# Mutations in a minibinder against a bacterial N-acetyltransferase

The target was a bacterial N-acetyltransferase: MSEIHPLSDVKSKNIGKNTRVWQYSVIFENAVIGDDCNICAHTLIESDVVIGDRVTVKSGVFIWDGARIEDDVFIGPNVTFTNDSMPRSKVYPDTFEAIYICKGASIGANATLLPGIRVGAYSMIGAGAVVTRDVPDYAVIIGNPGKISRYLKNES

The starting binder was: MSAVKKLLDEAYENVGDDLEEVMQDFGYGFYDAVRKGQKFTDEDRKDADEFLKDQSEETREYFRNTIDKN

Predicted starting complex, target first:
């Protein structure tokens, strides 16, 4: 059974077993969230979002339409997703440049993910980094603009 | 010419001869090639070993293992 806090606004019926949704979270209809996730307080998950199993979404994270998040991902507090490289008020693109986060990636607090990037498996994004390019698997990204700092040991 | 050597030449063309910037561009290009199904040979291994000889053990191991798996 999922545990949905009564002060959350959860419209989705596609939330897995043992997933916890904390107060003041907003989850739109049709969003898909797997098993054993932790969706912390003050989050937003839009309709066209698919989240796998054992994912942690810390507070202050807003996940926009199109995002795909694989299993075992950690998303630190106030991580910023973006999906439009040329945004204009009252201009509504037909499609969004969605973000893809691969299995086991960890994203540090306050990192910014630019539109359309793929964050590679088991990569690590340093706190406050601005990720401007696809992140290689096992890479550690630091800074603004984000640069490869080192590569983690490939355990797979 | 090996795929590794081609990627290295592209990095120099893209960012010039600053080794730090070449390593960044090469790292991204190598990853992209692997994702697109690039296959490697013994020549690739030799070229990578020579190019990366002054890099950290973590970096050398990453590229060596990735080449060996593909």
């Amino acid at each position: 059974m999922s545990e949905i806090h009564p002060l959350s606004d959860v419209k989705s019926k596609n939330i897995g077993k043992n997933t916890r949704v904390w107060q003041y979270s907003v989850i739109f209809e049709n969003a898909v969230i797997g098993d054993d996730c932790n969706i912390c307080a003050h989050t937003l998950i839009e309709s066209d979002v698919v989240i796998g199993d054992r994912v942690t979404v810390k507070s202050g994270v807003f996940i926009w339409d199109g995002a795909r998040i694989e299993d075992d991902v950690f998303i630190g507090p106030n991580v910023t997703f973006t999906n439009d490289s040329m945004p204009r008020s009252k201009v509504y693109p037909d499609t969004f440049e969605a973000i893809y986060i691969c299995k086991g990636a960890s994203i540090g607090a306050n990192a910014t993910l630019l539109p359309g990037i793929r964050v590679g498996a088991y990569s690590m994004i340093g706190a406050g980094a601005v990720v401007t390019r696809d992140v290689p698997d096992y890479a550690v990204i630091i800074g603004n603009p984000g640069k490869i700092s080192r590569y983690l040991k490939n355990e797979s | 010419m090996s795929a590794v050597k081609k990627l290295l030449d592209e990095a120099y063309e893209n960012v010039g001869d600053d080794l730090e910037e070449v390593m960044q561009d090469f790292g991204y290009g190598f990853y992209d090639a692997v994702r697109k199904g690039q296959k490697f040979t013994d020549e690739d291994r030799k070229d990578a070993d020579e190019f990366l000889k002054d890099q950290s053990e973590e970096t050398r191991e990453y590229f060596r293992n990735t080449i060996d798996k593909n």

None of these binders was made or assayed, and all structures and binding effects are predictions.

## Step 1: Y to N at position 31, R to E at position 35

Relative to the starting design, this variant reduced predicted binding. In the binder's second helix, Y31 had hydrogen-bonded to target R118 and D137 and rested against target P136 and D137. Binder R35 had touched target R118, bringing two positive charges together.

Glutamate should relieve that repulsion, but asparagine has neither the ring nor the reach of tyrosine, and that loss may have outweighed any benefit. The variant could not be placed reliably on the target, so its new contacts were unknown, and it was dropped.

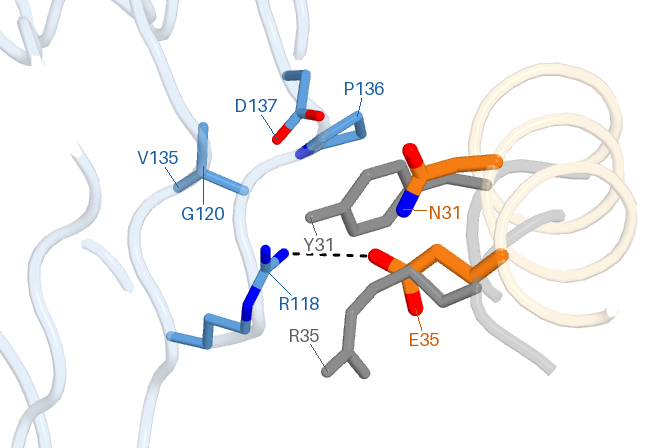
Y to N at position 31 and R to E at position 35, with old side chains gray, new ones orange, and target residues including R118, P136 and D137 blue. Each close-up shows one of several predicted models, with close polar atoms joined by dashes; some don't hold up in repeat predictions, and the text doesn't count them.

## Step 2: Q to I at position 24, Y to D at position 31

With these mutations, the binder was predicted to hold the target far less firmly than the starting design. Q24, in helix 2, had lain against target K147 and I148 and hydrogen-bonded to the I148 backbone, a bond that an isoleucine side chain cannot make. Aspartate at position 31 removed the ring and may have put a negative charge beside target D137. No dependable binding mode emerged, and neither mutation was kept.

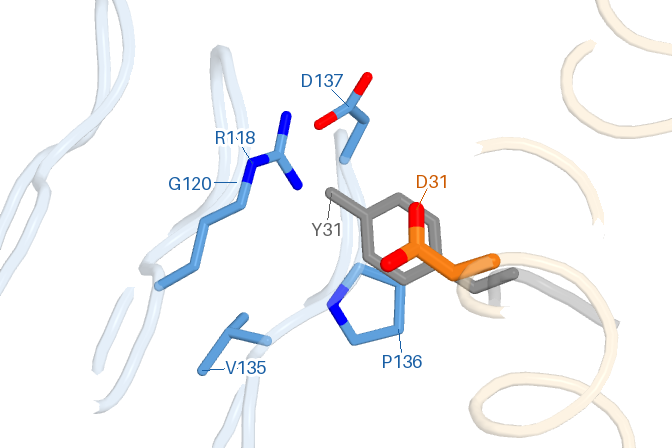
Y to D at position 31, with target R118, P136 and D137.

## Step 3: Q to K at position 24, E to G at position 61

The computed outcome was a strongly destabilized complex, and the pair was discarded. Lysine would bring a positive charge toward target K147 while removing the amide that bonded to target I148. Binder E61 had only grazed target K153, but glycine could have loosened helix 4. Both explanations were inferences, since the binder's placement was uncertain.

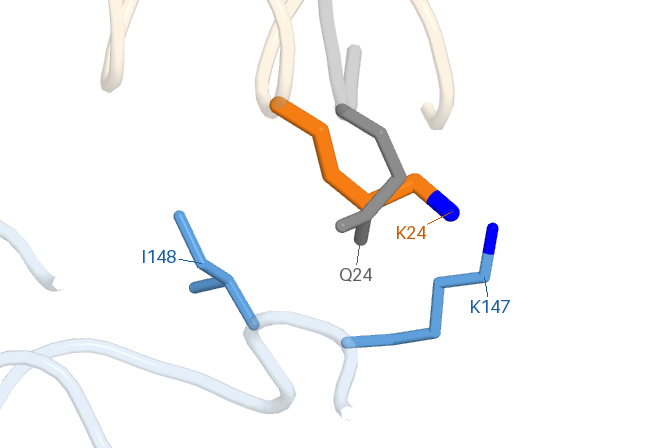
Q to K at position 24, with target K147 and I148.

## Step 4: G to L at position 27, K to N at position 69

The binder with L27 and N69 underperformed the starting design in predicted binding and was set aside. G27 had sat just within reach of target I148 and Y151, where a leucine may not have had room. K69 had made only glancing contact with target N154. The variant gave no trustworthy arrangement in which to check for crowding.

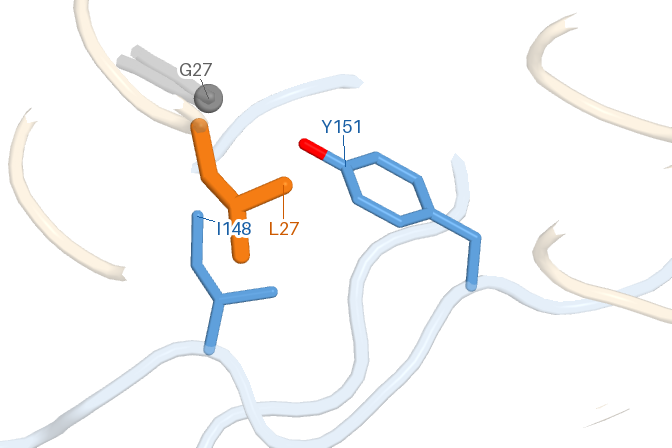
G to L at position 27, with target I148 and Y151.

## Step 5: Q to L at position 24, R to V at position 35

These mutations made the modelled binder bind far worse, and they were not retained. Leucine is close to glutamine in size but cannot supply its hydrogen bond to target I148. Valine removed the like charge near target R118, yet it is short and a poor helix former. Any electrostatic relief appeared insufficient, and the complex had no clear geometry.

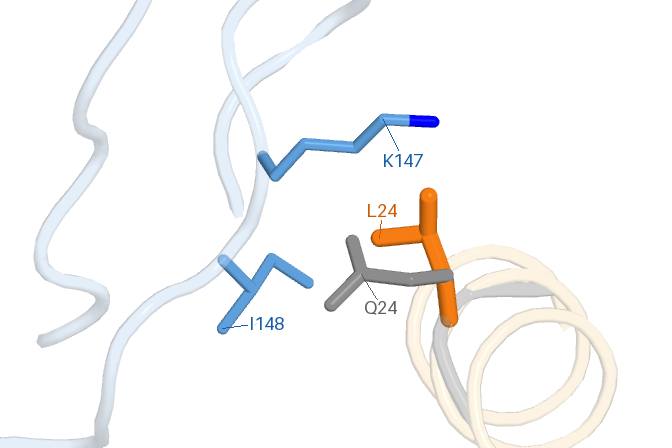
Q to L at position 24, overlaid on the earlier design's pose, with target K147 and I148.

## Step 6: R to Q at position 35, Y to R at position 62

What this variant did to predicted binding was reduce it sharply, so the starting design stayed. Y62, in helix 4, had leaned on target Y151. Arginine exchanged that aromatic surface for a flexible, charged chain, probably a poorer partner here. Glutamine neutralized position 35, but the two effects could not be separated, and the new contacts were unresolved.

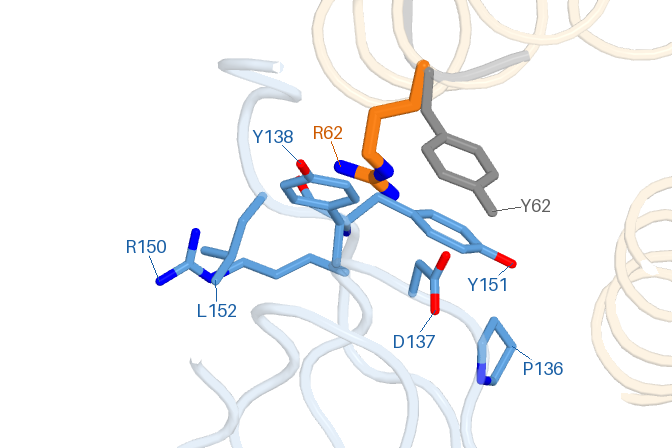
Y to R at position 62, overlaid on the earlier design's pose, with target D137, Y138 and Y151.

## Step 7: Q to T at position 24, Y to M at position 28

With T24 and M28, the binder was expected to hold the target much less firmly, and both were dropped. Y28, in helix 2, had spanned target R133, P136 and I148. Methionine is hydrophobic but lacks a broad, flat face, and threonine may have been too short to reach the target backbone. No convincing docked arrangement remained.

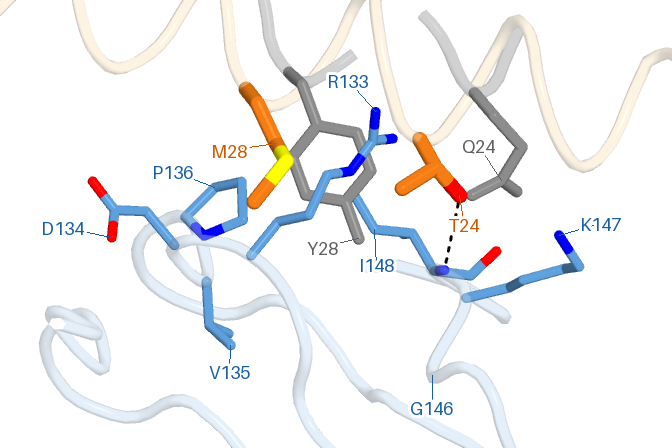
Y to M at position 28 and Q to T at position 24, with target R133, P136, K147 and I148.

## Step 8: Q to K at position 24, Y to L at position 62

The predicted outcome was a much less stable complex, and the variant was rejected. Lysine again risked repulsion from target K147, while leucine kept position 62 hydrophobic but removed the ring that had met target Y151. The binder's position was poorly defined. Because K24 had already accompanied a large loss in step 3, this result said little about leucine itself.

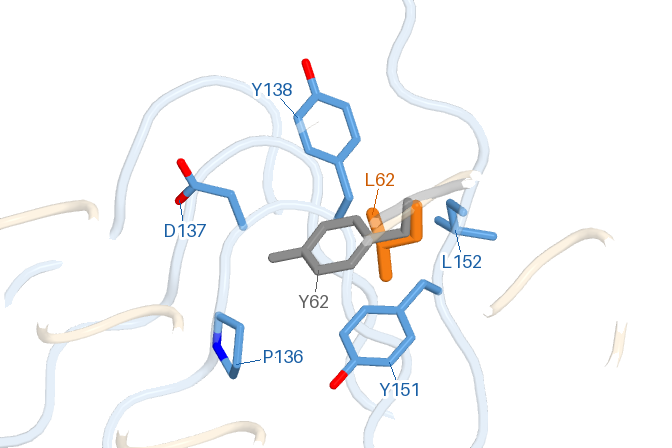
Y to L at position 62, overlaid on the earlier design's pose, with target Y138 and Y151.

## Step 9: E to A at position 13, E to D at position 58

The binder with A13 and D58 roughly matched the starting design in predicted binding and did not replace it. Position 13, in helix 1, had no lasting target contact before or after. In helix 4, E58 had formed a salt bridge with target R150, whereas the shorter D58 lay against target K153. Binder Y62 also gained contact with target Y138, so the new packing may have offset the lost salt bridge.

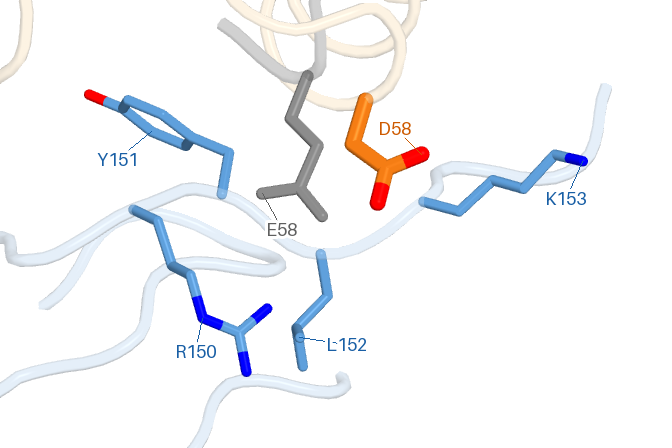
E to D at position 58, with target R150 and K153.

## Step 10: F to V at position 63, K to Y at position 69

This pair was predicted to make the binder bind far worse and was discarded. F63 had joined Y62 against target Y151, and the smaller valine plausibly left a gap there. Tyrosine added bulk at position 69, which had only skimmed target N154. Without a reliable model of the complex, neither mutation could be singled out.

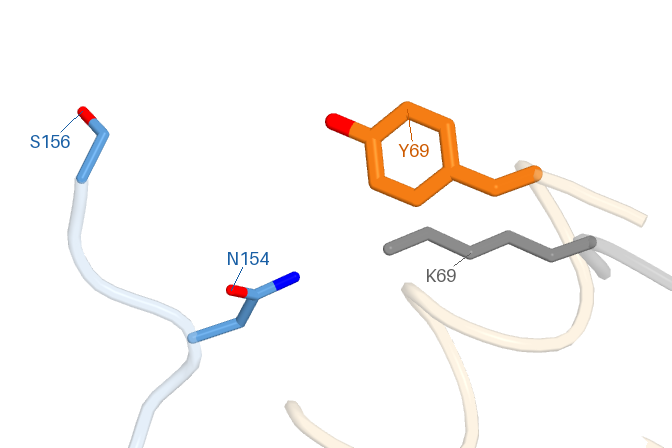
K to Y at position 69, with target N154 and S156.

## Step 11: E to D at position 20, M to Y at position 23

This variant did essentially nothing to predicted binding, leaving the starting binder as the best design so far. Neither position in helix 2 touched the target consistently, before or after mutation. Binder Y62 gained a hydrogen bond to the backbone of target D137, which brought no evident advantage.

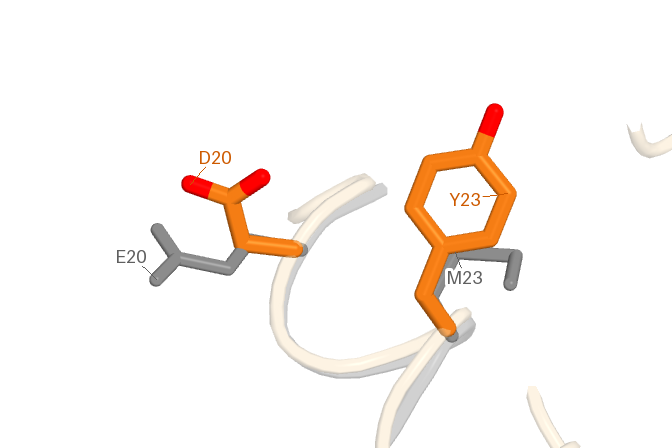
E to D at position 20 and M to Y at position 23, with no target residue near enough to draw.

## Step 12: M to F at position 23, E to D at position 58

With F23 and D58, the modelled binder held the target far more firmly and became the best design so far. M23 had made no persistent contact, but phenylalanine settled against target I148 and Y151, a hydrophobic surface suited to a nonpolar ring. D58 again traded the salt bridge with target R150 for contact with target K153.

Elsewhere, binder T59 gained a hydrogen bond to the backbone of target Y151, and Y62 added contacts with target Y138 and N154. Y31 lost its hydrogen bond to target D137. D58 had been part of a neutral pair in step 9, which suggested that F23 mattered, although F23 was never tried alone. Both mutations were carried forward.

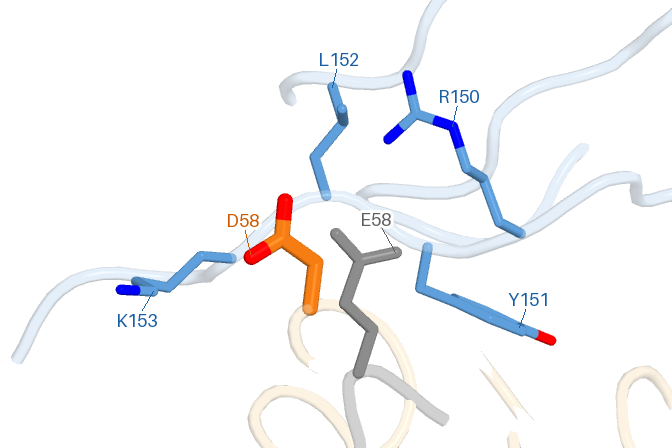
E to D at position 58, with target R150, Y151, L152 and K153.

## Step 13: F to Y at position 23, Y to G at position 28

The computed outcome was a complex far less stable than that of step 12, and the pair was dropped. Glycine removed the whole side chain that had covered target R133, P136 and I148, and it may have weakened helix 2. Tyrosine added a hydroxyl to the ring beside target I148 and Y151. Y23 had not engaged the target in step 11, so that polar group may fit poorly, though this variant's contacts could not be established.

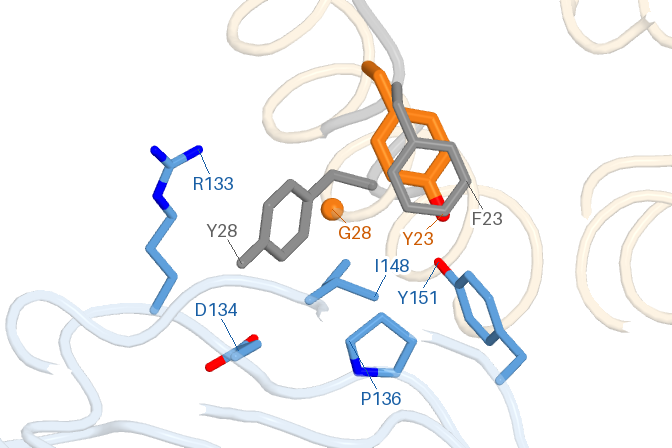
Y to G at position 28 and F to Y at position 23, with target R133, P136, I148 and Y151.

## Step 14: Y to L at position 62, T to H at position 66

The binder with L62 and H66 fell far short of the best design so far in predicted binding and was not kept. Y62 had contacted target Y138, Y151 and N154, and T66 had hydrogen-bonded to that same N154. Leucine probably covered the two target rings less well, and the bulkier histidine may have disrupted the bond. No well-defined complex resulted.

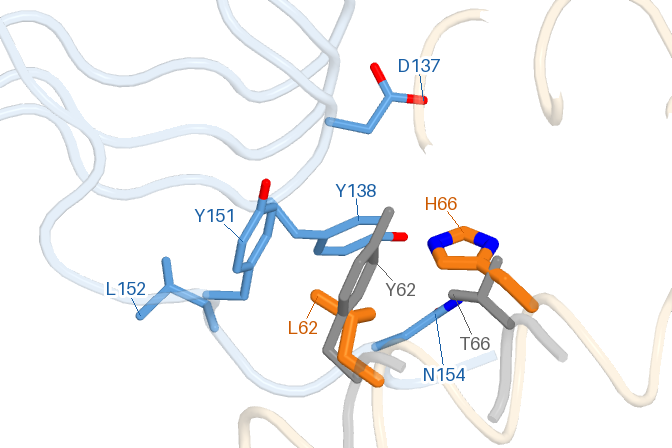
Y to L at position 62 and T to H at position 66, with target Y138, Y151 and N154.

## Step 15: G to R at position 27, Y to F at position 28

These mutations made predicted binding far worse and were rejected. Phenylalanine preserved the ring at position 28, losing only the hydroxyl. Arginine put a long, charged chain where glycine had just brushed target P136, I148 and Y151. Crowding would agree with step 4, but the binder's orientation was uncertain, and a role for the hydroxyl could not be excluded.

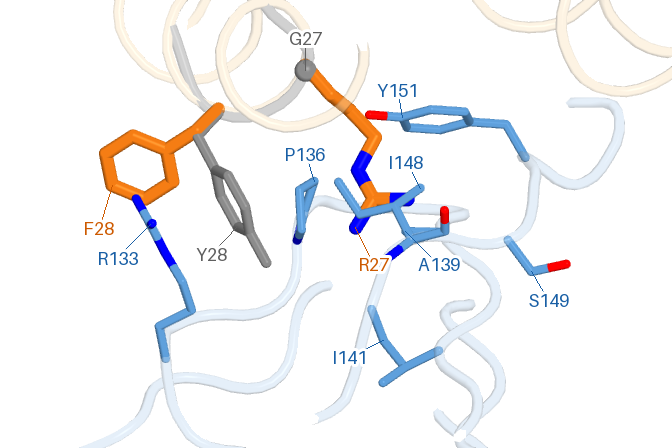
Y to F at position 28 and G to R at position 27, overlaid on the earlier design's pose, with target R133, P136, I148 and Y151.

## Step 16: S to W at position 56, T to F at position 59

Relative to the best design so far, this variant greatly reduced expected binding, and it was discarded. T59 had both touched target Y151 and bonded to its backbone, while S56, in a binder loop, had lightly met target R150. Replacing two small hydroxyl-bearing residues with large aromatics probably cost the bond and obstructed close approach. The variant had no credible placement on the target.

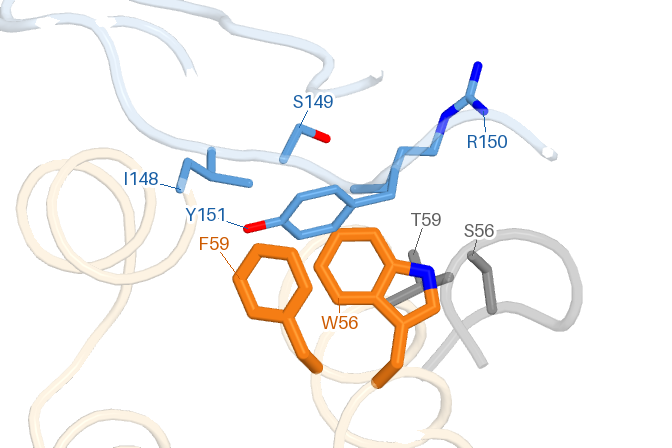
T to F at position 59 and S to W at position 56, overlaid on the earlier design's pose, with target R150 and Y151.

## Step 17: Q to G at position 24, Y to L at position 31

With G24 and L31, the binder was predicted to hold the target much less firmly, and neither was retained. Glycine removed the amide that had bonded to the backbone of target I148. Leucine might still reach target P136 but could not reproduce the hydrogen bond from Y31 to target R118. Losing two polar anchors may explain why no settled binding mode appeared.

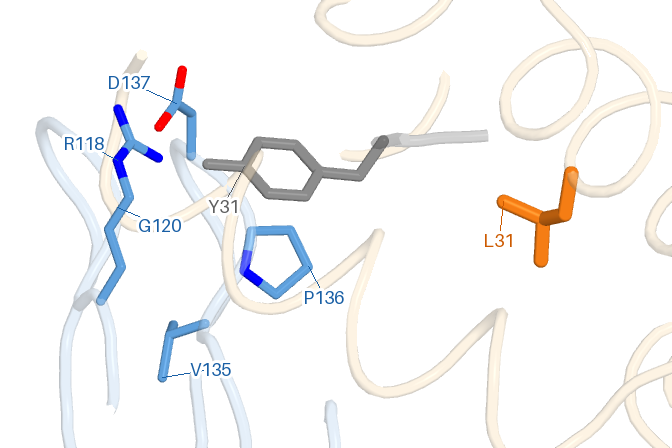
Y to L at position 31, overlaid on the earlier design's pose, with target R118, P136 and D137.

## Step 18: Y to I at position 28, R to S at position 35

The modelled outcome was a greatly destabilized complex, so the step 12 design stayed. Where Y28 had pressed against target R133, P136 and I148, isoleucine only grazed R133 and I148. Serine removed the like charge near target R118 but made no stable contact itself.

Binder E21 gained a salt bridge with target K147, Y31 regained its bond to target D137, and N65 lost a hydrogen bond to the backbone of target N154. The polar gains apparently could not make up for these losses, including the thinner packing at position 28.

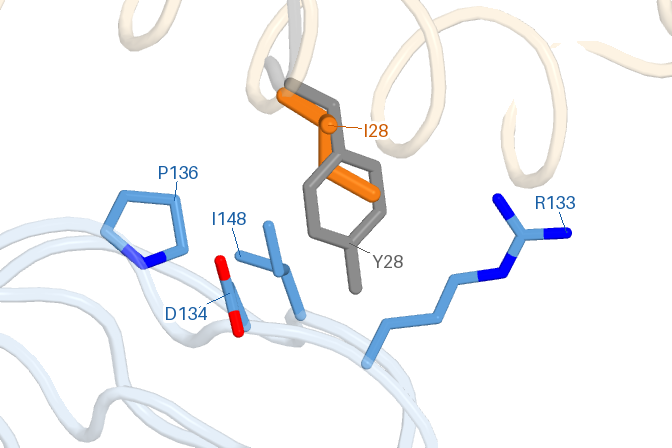
Y to I at position 28, with target R133, P136 and I148.

## Step 19: Q to N at position 24, D to A at position 68

The binder with N24 and A68 was predicted to outbind the best design so far, and both mutations were kept. Asparagine, one methylene shorter than glutamine, preserved the hydrogen bond to the backbone of target I148 and the contact with target K147, though it no longer packed against I148. Position 68 made no regular target contact in either form, but alanine may have steadied helix 4.

Binder E21 gained a salt bridge with target K147, and F23 reached target R150. Y28 lost contact with target P136, and both Y62 and N65 lost their interactions with target N154. The shorter amide may have let helix 2 sit differently, but the gain belonged to the pair.

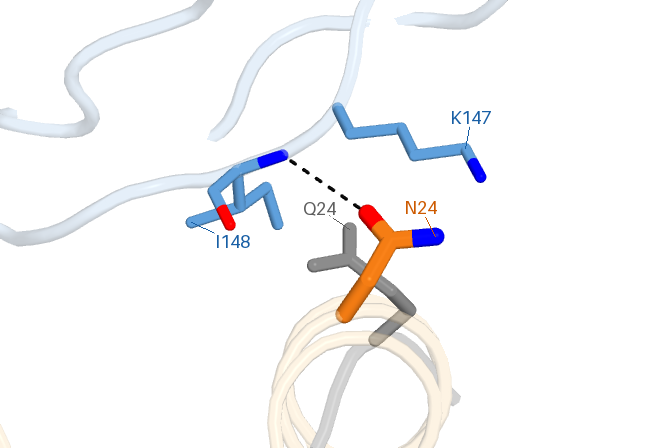
Q to N at position 24, with target K147 and I148.

## The final design and what the target wants

The best design overall came from step 19: MSAVKKLLDEAYENVGDDLEEVFNDFGYGFYDAVRKGQKFTDEDRKDADEFLKDQSEDTREYFRNTIAKN

It carried M to F at position 23, Q to N at position 24, E to D at position 58 and D to A at position 68. Its predicted binding was far better than that of the start, and its interface was modelled with confidence.

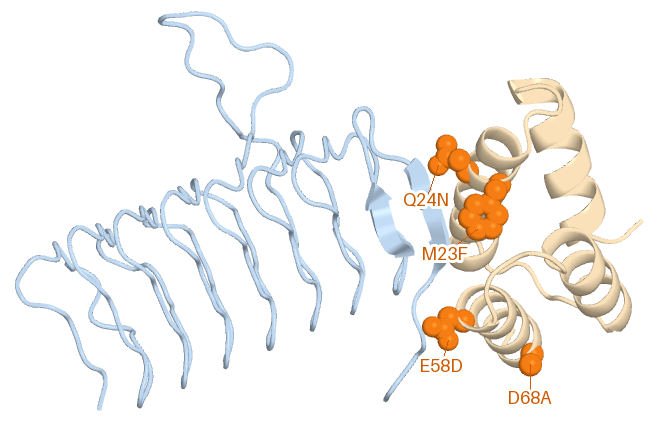
The whole final complex, with the target pale blue, the binder pale orange, and side chains that differ from the start as orange spheres.

The predictions favored a binder whose second and fourth helices gripped the target strand from K147 to Y151. An amide at binder position 24 and threonine at 59 bonded to the backbone of target I148 and Y151, respectively. Aromatic residues surrounded these anchors: F23 lay along target I148 to Y151, Y28 against target R133 and I148, Y31 against target P136, Y62 against target Y138 and Y151, and F63 against target Y151. At the edges, acidic E21 paired with target K147, and D58 rested against target L152 and K153.

The predictions disfavored variants that lost the amide at position 24, removed the rings at 28, 31, 62 or 63, or added bulk at 27 or at 56 and 59. Removing the positive charge at 35 never rescued a variant. Because all mutations came in pairs, these preferences for individual positions remained inferences.